The target is a polymerase beta nucleotidyltransferase domain-containing protein from the TACK group of archaea.

Its sequence, which may cover just one domain, is: MSGSMDMAKLEFKYRRLSAEQKLKLLKRLRGRLVSVSGVVFAYVHGSFVERKSFRDVDVAVWIRNLGESFHYTVDFCAELEVEMDVPVDVQVLNGAPLPFKHYIFTRGKLLFSKDENLRLRLVDEVVRQYMDLKLLKLFCS

The starting design is a 72-residue helical minibinder: MGMVERLKEKGVTKEEILERLEIMKEIDKDGSLSAAEIKEQLKEKLKETDFDEEKKENFLEEVFRKIDKAAQ

Backbone model:
Amino acid sequence: MSGSMDMAKLEFKYRRLSAEQKLKLLKRLRGRLVSVSGVVFAYVHGSFVERKSFRDVDVAVWIRNLGESFHYTVDFCAELEVEMDVPVDVQVLNGAPLPFKHYIFTRGKLLFSKDENLRLRLVDEVVRQYMDLKLLKLFCS
Amino acid sequence: MGMVERLKEKGVTKEEILERLEIMKEIDKDGSLSAAEIKEQLKEKLKETDFDEEKKENFLEEVFRKIDKAAQ
Repeated sequence: MSGSMDMAKLEFKYRRLSAEQKLKLLKRLRGRLVSVSGVVFAYVHGSFVERKSFRDVDVAVWIRNLGESFHYTVDFCAELEVEMDVPVDVQVLNGAPLPFKHYIFTRGKLLFSKDENLRLRLVDEVVRQYMDLKLLKLFCS
Repeated sequence: MGMVERLKEKGVTKEEILERLEIMKEIDKDGSLSAAEIKEQLKEKLKETDFDEEKKENFLEEVFRKIDKAAQ
């Protein structure tokens, strides 16, 4: 009964994919998300993008109708997991906190965009808003 | 581990998950409900299903986690 046995059990729950396998998974995910008319653009982020091993694929989406947020984060997310045969987590960007939107736009990997003019306007707005917030904190401290 | 994988470990099949997701599609289509109201409607809709109580509780736990995350 050693800690090395316990660490090995923890590690087998992580997924390791080659660059080729990750690209194939991203192509399948992109194709599925592009087919959904209610999704305007999507990013992947988190450990899938940042590390060789990961537990799930994190996807942030911008949707046409914010009233469908529940559907995307729950129903659609579960459907994706069934279809992709890997854990998937979906976040809706439209009403997300500014720090999260900034994180996605500056650290996320763009999967696709159906409206690049909108996306770039949103990126500019979020980056400017985040910078203004940080400058305000400096002046008021 | 994802929601589907955790539910499968509790004996909830992929088909049972998809069937329950179909039932849920009618909740809050116009976005007027709070997270608490959505959770309440979900609990209500599941009461009339033949899903056993342990499977229902596990399903609700996973969905509530996602709803709470989305509400942040």

The site centres on a target helix where nonpolar F70, V74, A78 and V82 lie among acidic D75, E79 and E81, with D89 on a nearby strand. The binder meets it with four helices. All structures and outcomes here are computed rather than measured, and reflect how favorably a model judges the interface. Each mutant is made from the best design so far and compared with it.

What happens when M24F puts an aromatic ring on the binder's second helix? The result is a predicted loss. M24 rests against the target's F70, whereas the mutant cannot be placed reliably. In these surroundings, a rigid ring may be harder to fit than a flexible methionine.

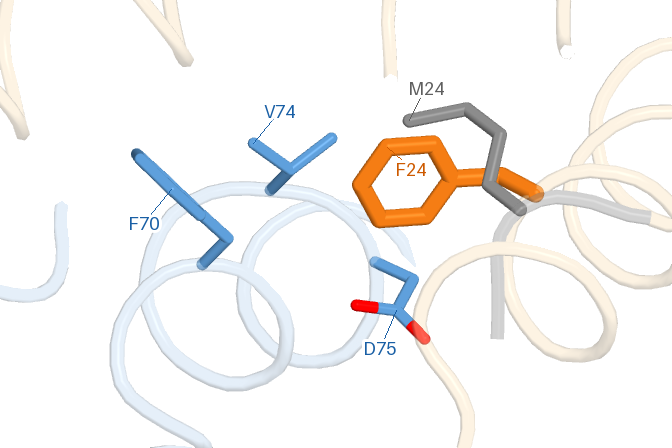
M24F is shown near target F70, V74 and D75, with the old side chain gray, the new one orange and the target's residues blue. Each close-up shows one of several predicted models, with close polar atoms joined by dashes; only those that persist from model to model count as bonds in the text.

How do K14D in the second helix and A70L in the fourth fare together? The mutant comes out behind in the prediction. Binder K14 touches target V82 and forms a salt bridge with D85, while binder A70 grazes target T73. No dependable pose emerges afterwards, and either charge reversal or added bulk could be responsible.

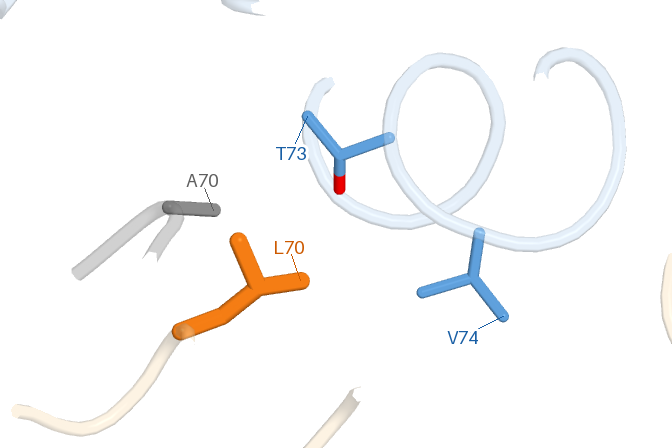
A70L is shown with target T73 and V74.

What does V4M, a longer nonpolar side chain in the first helix, do? It brings a large predicted loss. V4 nestles against target A78, E81 and V82, and its backbone hydrogen-bonds to E81. Methionine leaves the placement uncertain, suggesting that this spot suits valine's compact shape.

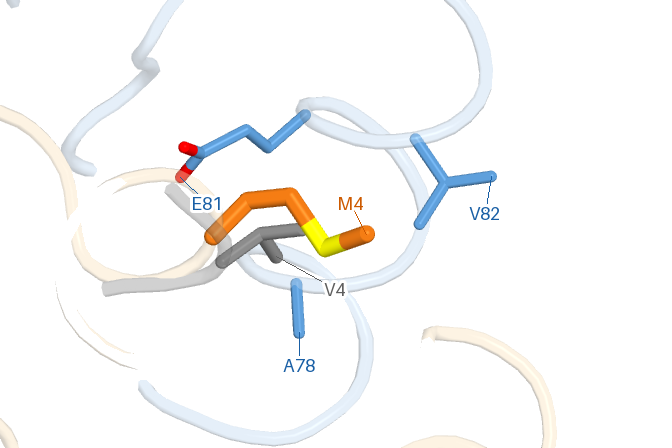
V4M is overlaid on the earlier pose beside target A78, E81 and V82.

And M3Y, one position earlier? By the model, this mutant is less likely to bind. M3 hydrogen-bonds to target E81 through its backbone, which tyrosine could also do in principle. Yet no reliable complex forms, so the ring may interfere with seating the end of the helix.

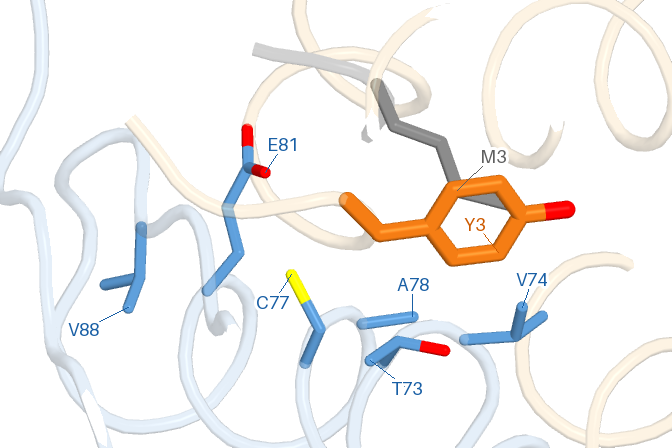
M3Y is overlaid on the earlier pose near target C77, A78 and E81.

What about a positive charge there, with M3R? It falls far behind in the prediction. Arginine might seem a partner for target E81, but the original bond comes from the backbone, and the mutant has no settled pose. Fitting a long, charged side chain so close to the target may be costly.

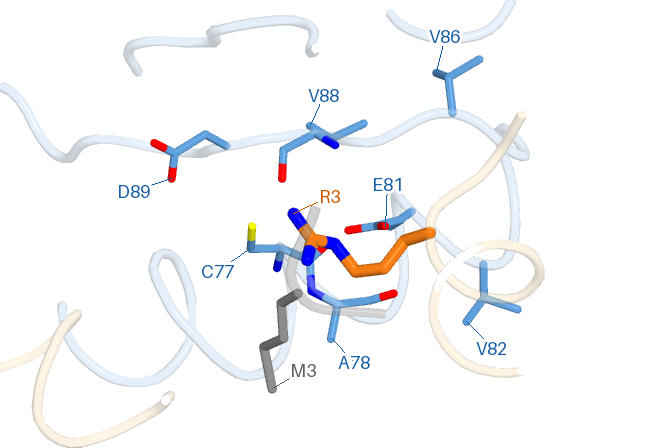
M3R is overlaid on the earlier pose near target A78, E81 and D89.

How does the second helix take L21H? The predicted loss is large. L21 lies against target D75 and A78, and with histidine the model finds no convincing arrangement. A polar ring is probably a poor substitute for leucine over alanine's nonpolar surface.

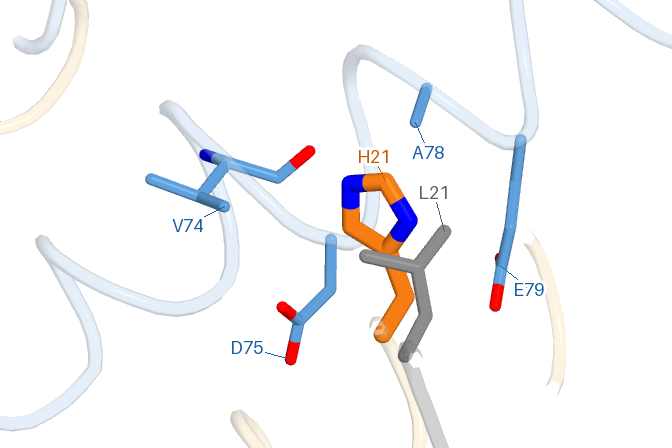
L21H is overlaid on the earlier pose beside target D75 and A78.

What if L18Y and I27F add rings to that helix? The mutant is much less likely to bind, by the model. Binder L18 only brushes target E79, as binder I27 does target F70. The mutant's position is unresolved, so these light contacts do not explain the result.

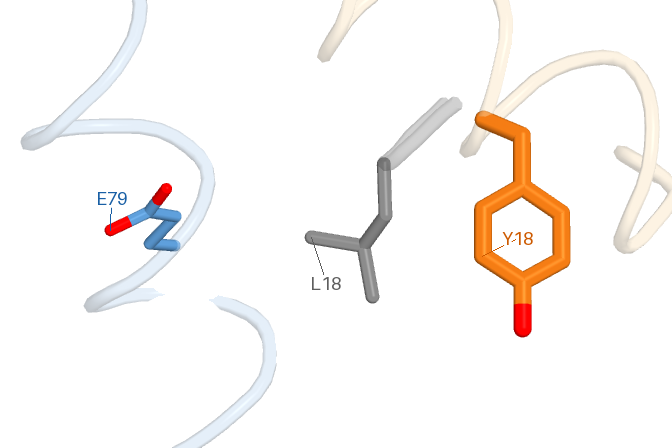
L18Y is overlaid on the earlier pose beside target E79.

Where does K66I, in the fourth helix, leave the design? It ends up far behind in the prediction. K66 lies against target V74 while its charged tip pairs with D89. Isoleucine offers a nonpolar surface but no salt bridge, which may be why no dependable pose remains.

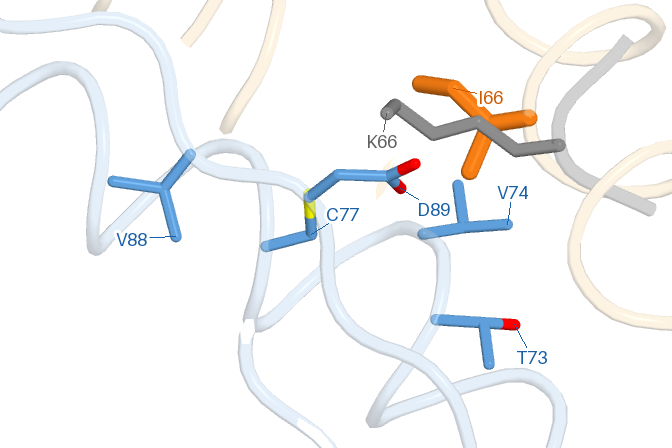
K66I is overlaid on the earlier pose near target V74 and D89.

What comes of pairing K25R in the second helix with G31P in the following loop? The prediction is about the same, so the starting design stays. R25 keeps lysine's salt bridge to target E79 and reaches H71, while P31 sits closer against target G67. Meanwhile, binder L21 loses contact with target D75, and binder D28 comes near that like charge. These effects may cancel.

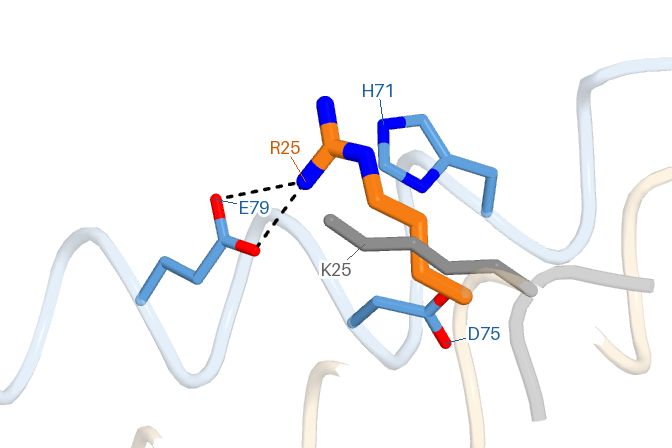
K25R is shown with target H71, D75 and E79.

How do V4N and the loop mutation D30T turn out? Together they give a large predicted loss. V4 covers target A78, E81 and V82, whereas D30 merely skims target G67, and the mutant cannot be positioned with confidence. Losing valine's nonpolar contact is a plausible cause, though neither mutation is tested alone.

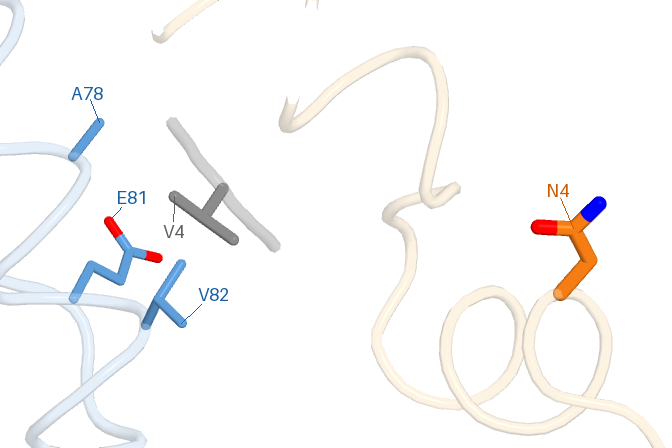
V4N is overlaid on the earlier pose beside target A78, E81 and V82.

What happens when M1G removes the binder's first side chain? It yields a large predicted gain and becomes the best design so far. M1 has no steady contact, but the backbone of G1 hydrogen-bonds to target D56 and D89, and that of G2 now bonds to target E81. Small, flexible glycine probably lets the start of the chain approach these acids, apparently outweighing the new proximity of binder R6 to the similarly charged target R55.

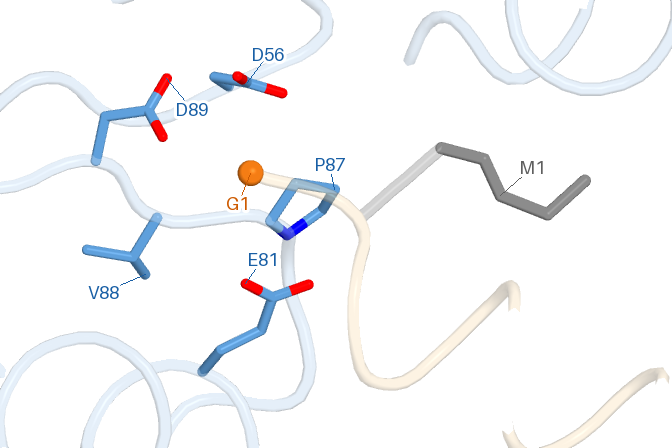
M1G is shown near target D56, E81 and D89, with the old binder laid onto the new pose.

With G1 carried forward, how does M24F fare? It comes out far behind in the prediction. In this background M24 rests on target D75, and replacing it again leaves no trustworthy pose. The ring still seems hard to accommodate among these neighbors.

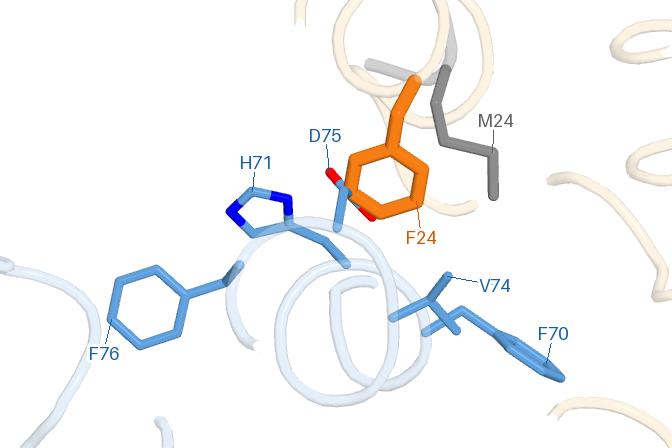
M24F is overlaid on the earlier pose near target F70, V74 and D75.

What do G1N and M3N do at the start of the chain? They make binding much less likely, by the model. G1 bonds to target D56 and D89, while M3 touches target A78 and bonds to E81. The mutant has no clear placement. Since all those bonds use the backbone, the asparagines may only add bulk at position 1 and remove nonpolar contact at position 3.

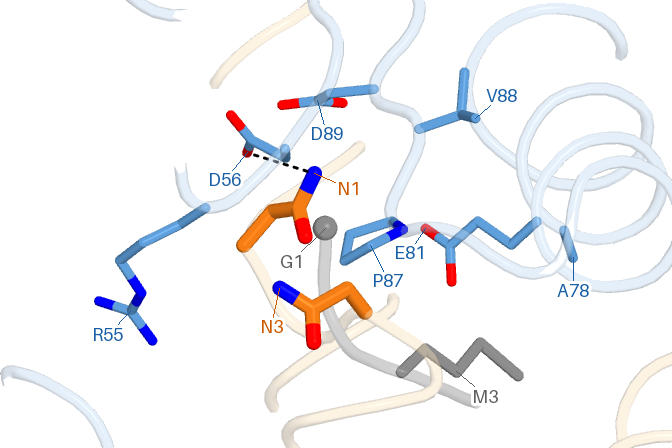
G1N and M3N are shown with target D56, A78, E81 and D89.

How about I38F in the third helix with A71F in the fourth? The pair produces a large predicted loss. Both positions touch target F70 before and after, but contacts shift elsewhere. Binder G1 loses its bond to target D56, and binder K14 its salt bridge to target D85. Binder K66 gains target C77, while binder D28 meets target H71 and nears the like-charged D75. The larger rings may nudge the whole binder out of position.

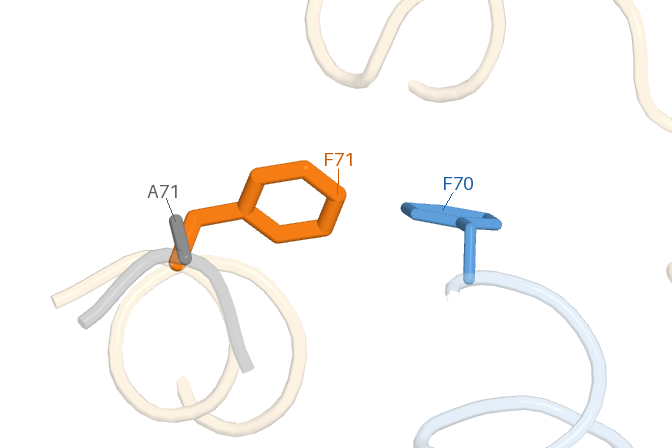
A71F is shown with target F70.

What is the effect of D28N, which removes a negative charge from the second helix? The prediction hardly moves, and the mutant is not kept. D28 has no steady contact, and N28 just grazes target F70. Small changes elsewhere may balance out: for example, binder K25 gains contact with target D75 as binder L21 loses it.

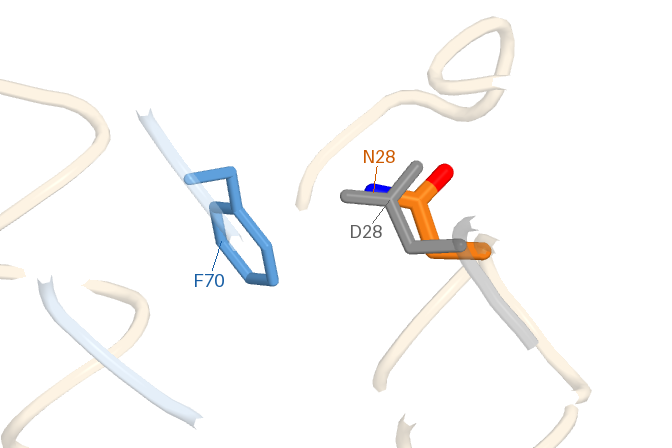
D28N is shown with target F70.

What does reversing a loop charge with D30K do? The model rates this mutant much less likely to bind. D30 makes only glancing contact with target G67, and the lysine version has no reliable pose. The contacts leave this outcome unexplained.

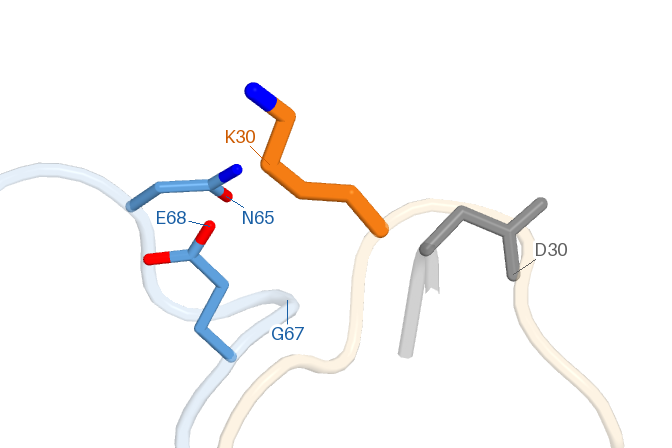
D30K is overlaid on the earlier pose near target N65, G67 and E68.

How does the binder respond to G2H with V4Y? It drops far behind in the prediction. G2 and V4 both bond to target E81 through their backbones, and V4 also presses against target E81 and V82. The mutant's placement is uncertain, perhaps because one or both rings crowd this close approach.

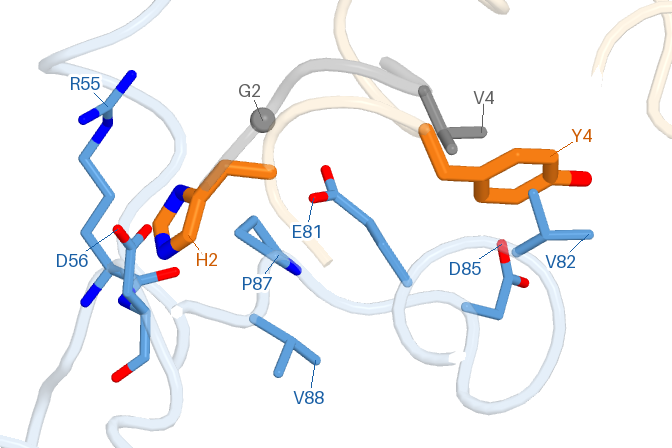
G2H and V4Y are overlaid on the earlier pose near target D56, E81 and V82.

What happens when M24F and D28N are made together? They give a predicted gain, and both are kept. Where M24 touches target D75, F24 spreads across target F70, V74 and D75, and N28, unlike D28, brushes target F70 and H71. Binder V4 replaces M3 against target A78, and binder E5 adds a backbone bond to target E81, although G1 loses its bonds to target D56 and D89. In the same background, M24F alone is a large predicted loss and D28N alone is neutral, so the gain belongs to the combination. Perhaps removing the charge lets this helix settle near the acidic target in a way that accommodates the ring.

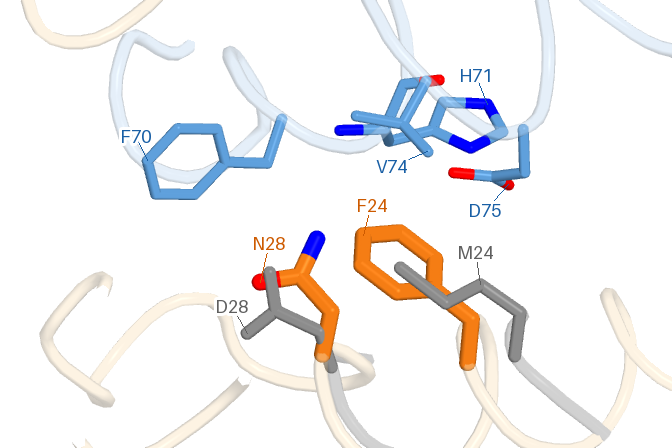
M24F and D28N are shown with target F70, H71, V74 and D75.

The best design overall carries M1G, M24F and D28N, and is far ahead of the start in the prediction, with a confidently modelled interface: GGMVERLKEKGVTKEEILERLEIFKEINKDGSLSAAEIKEQLKEKLKETDFDEEKKENFLEEVFRKIDKAAQ

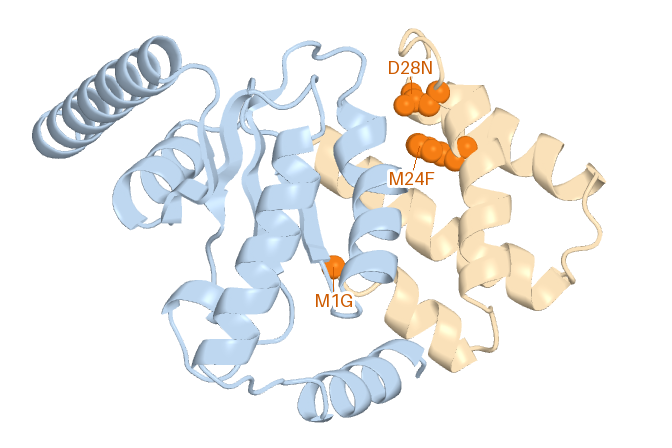
The final complex shows the target in pale blue and the binder in pale orange, with side chains that differ from the start as orange spheres.

Against this target, the predictions favor a binder whose first helix begins close to target E81, offering it backbone hydrogen bonds from positions 2 to 5. They favor glycine at binder position 1, methionine at 3, and a compact valine at 4 against target A78 and V82. Every mutant that puts a larger or more polar side chain in the first four positions comes out behind.

Along the target helix, the favored binder supplies nonpolar contact through L18, L21 and F24, with the ring at 24 helping only alongside neutral N28. Binder A35, I38, I67 and A70 surround target F70 with small or aliphatic side chains. Salt bridges complete the interface, joining binder K25 to target E79, binder K66 and K69 to target D89, and binder E5 to target R15.

The predictions argue against histidine at binder position 21, trading the lysine at 66 for isoleucine, lysine at 30, and paired rings at 18 and 27 or at 38 and 71. They also favor judging a bulky side chain together with the charges around it, since the same phenylalanine can be a predicted loss or part of a gain depending on a neighbor one helical turn away.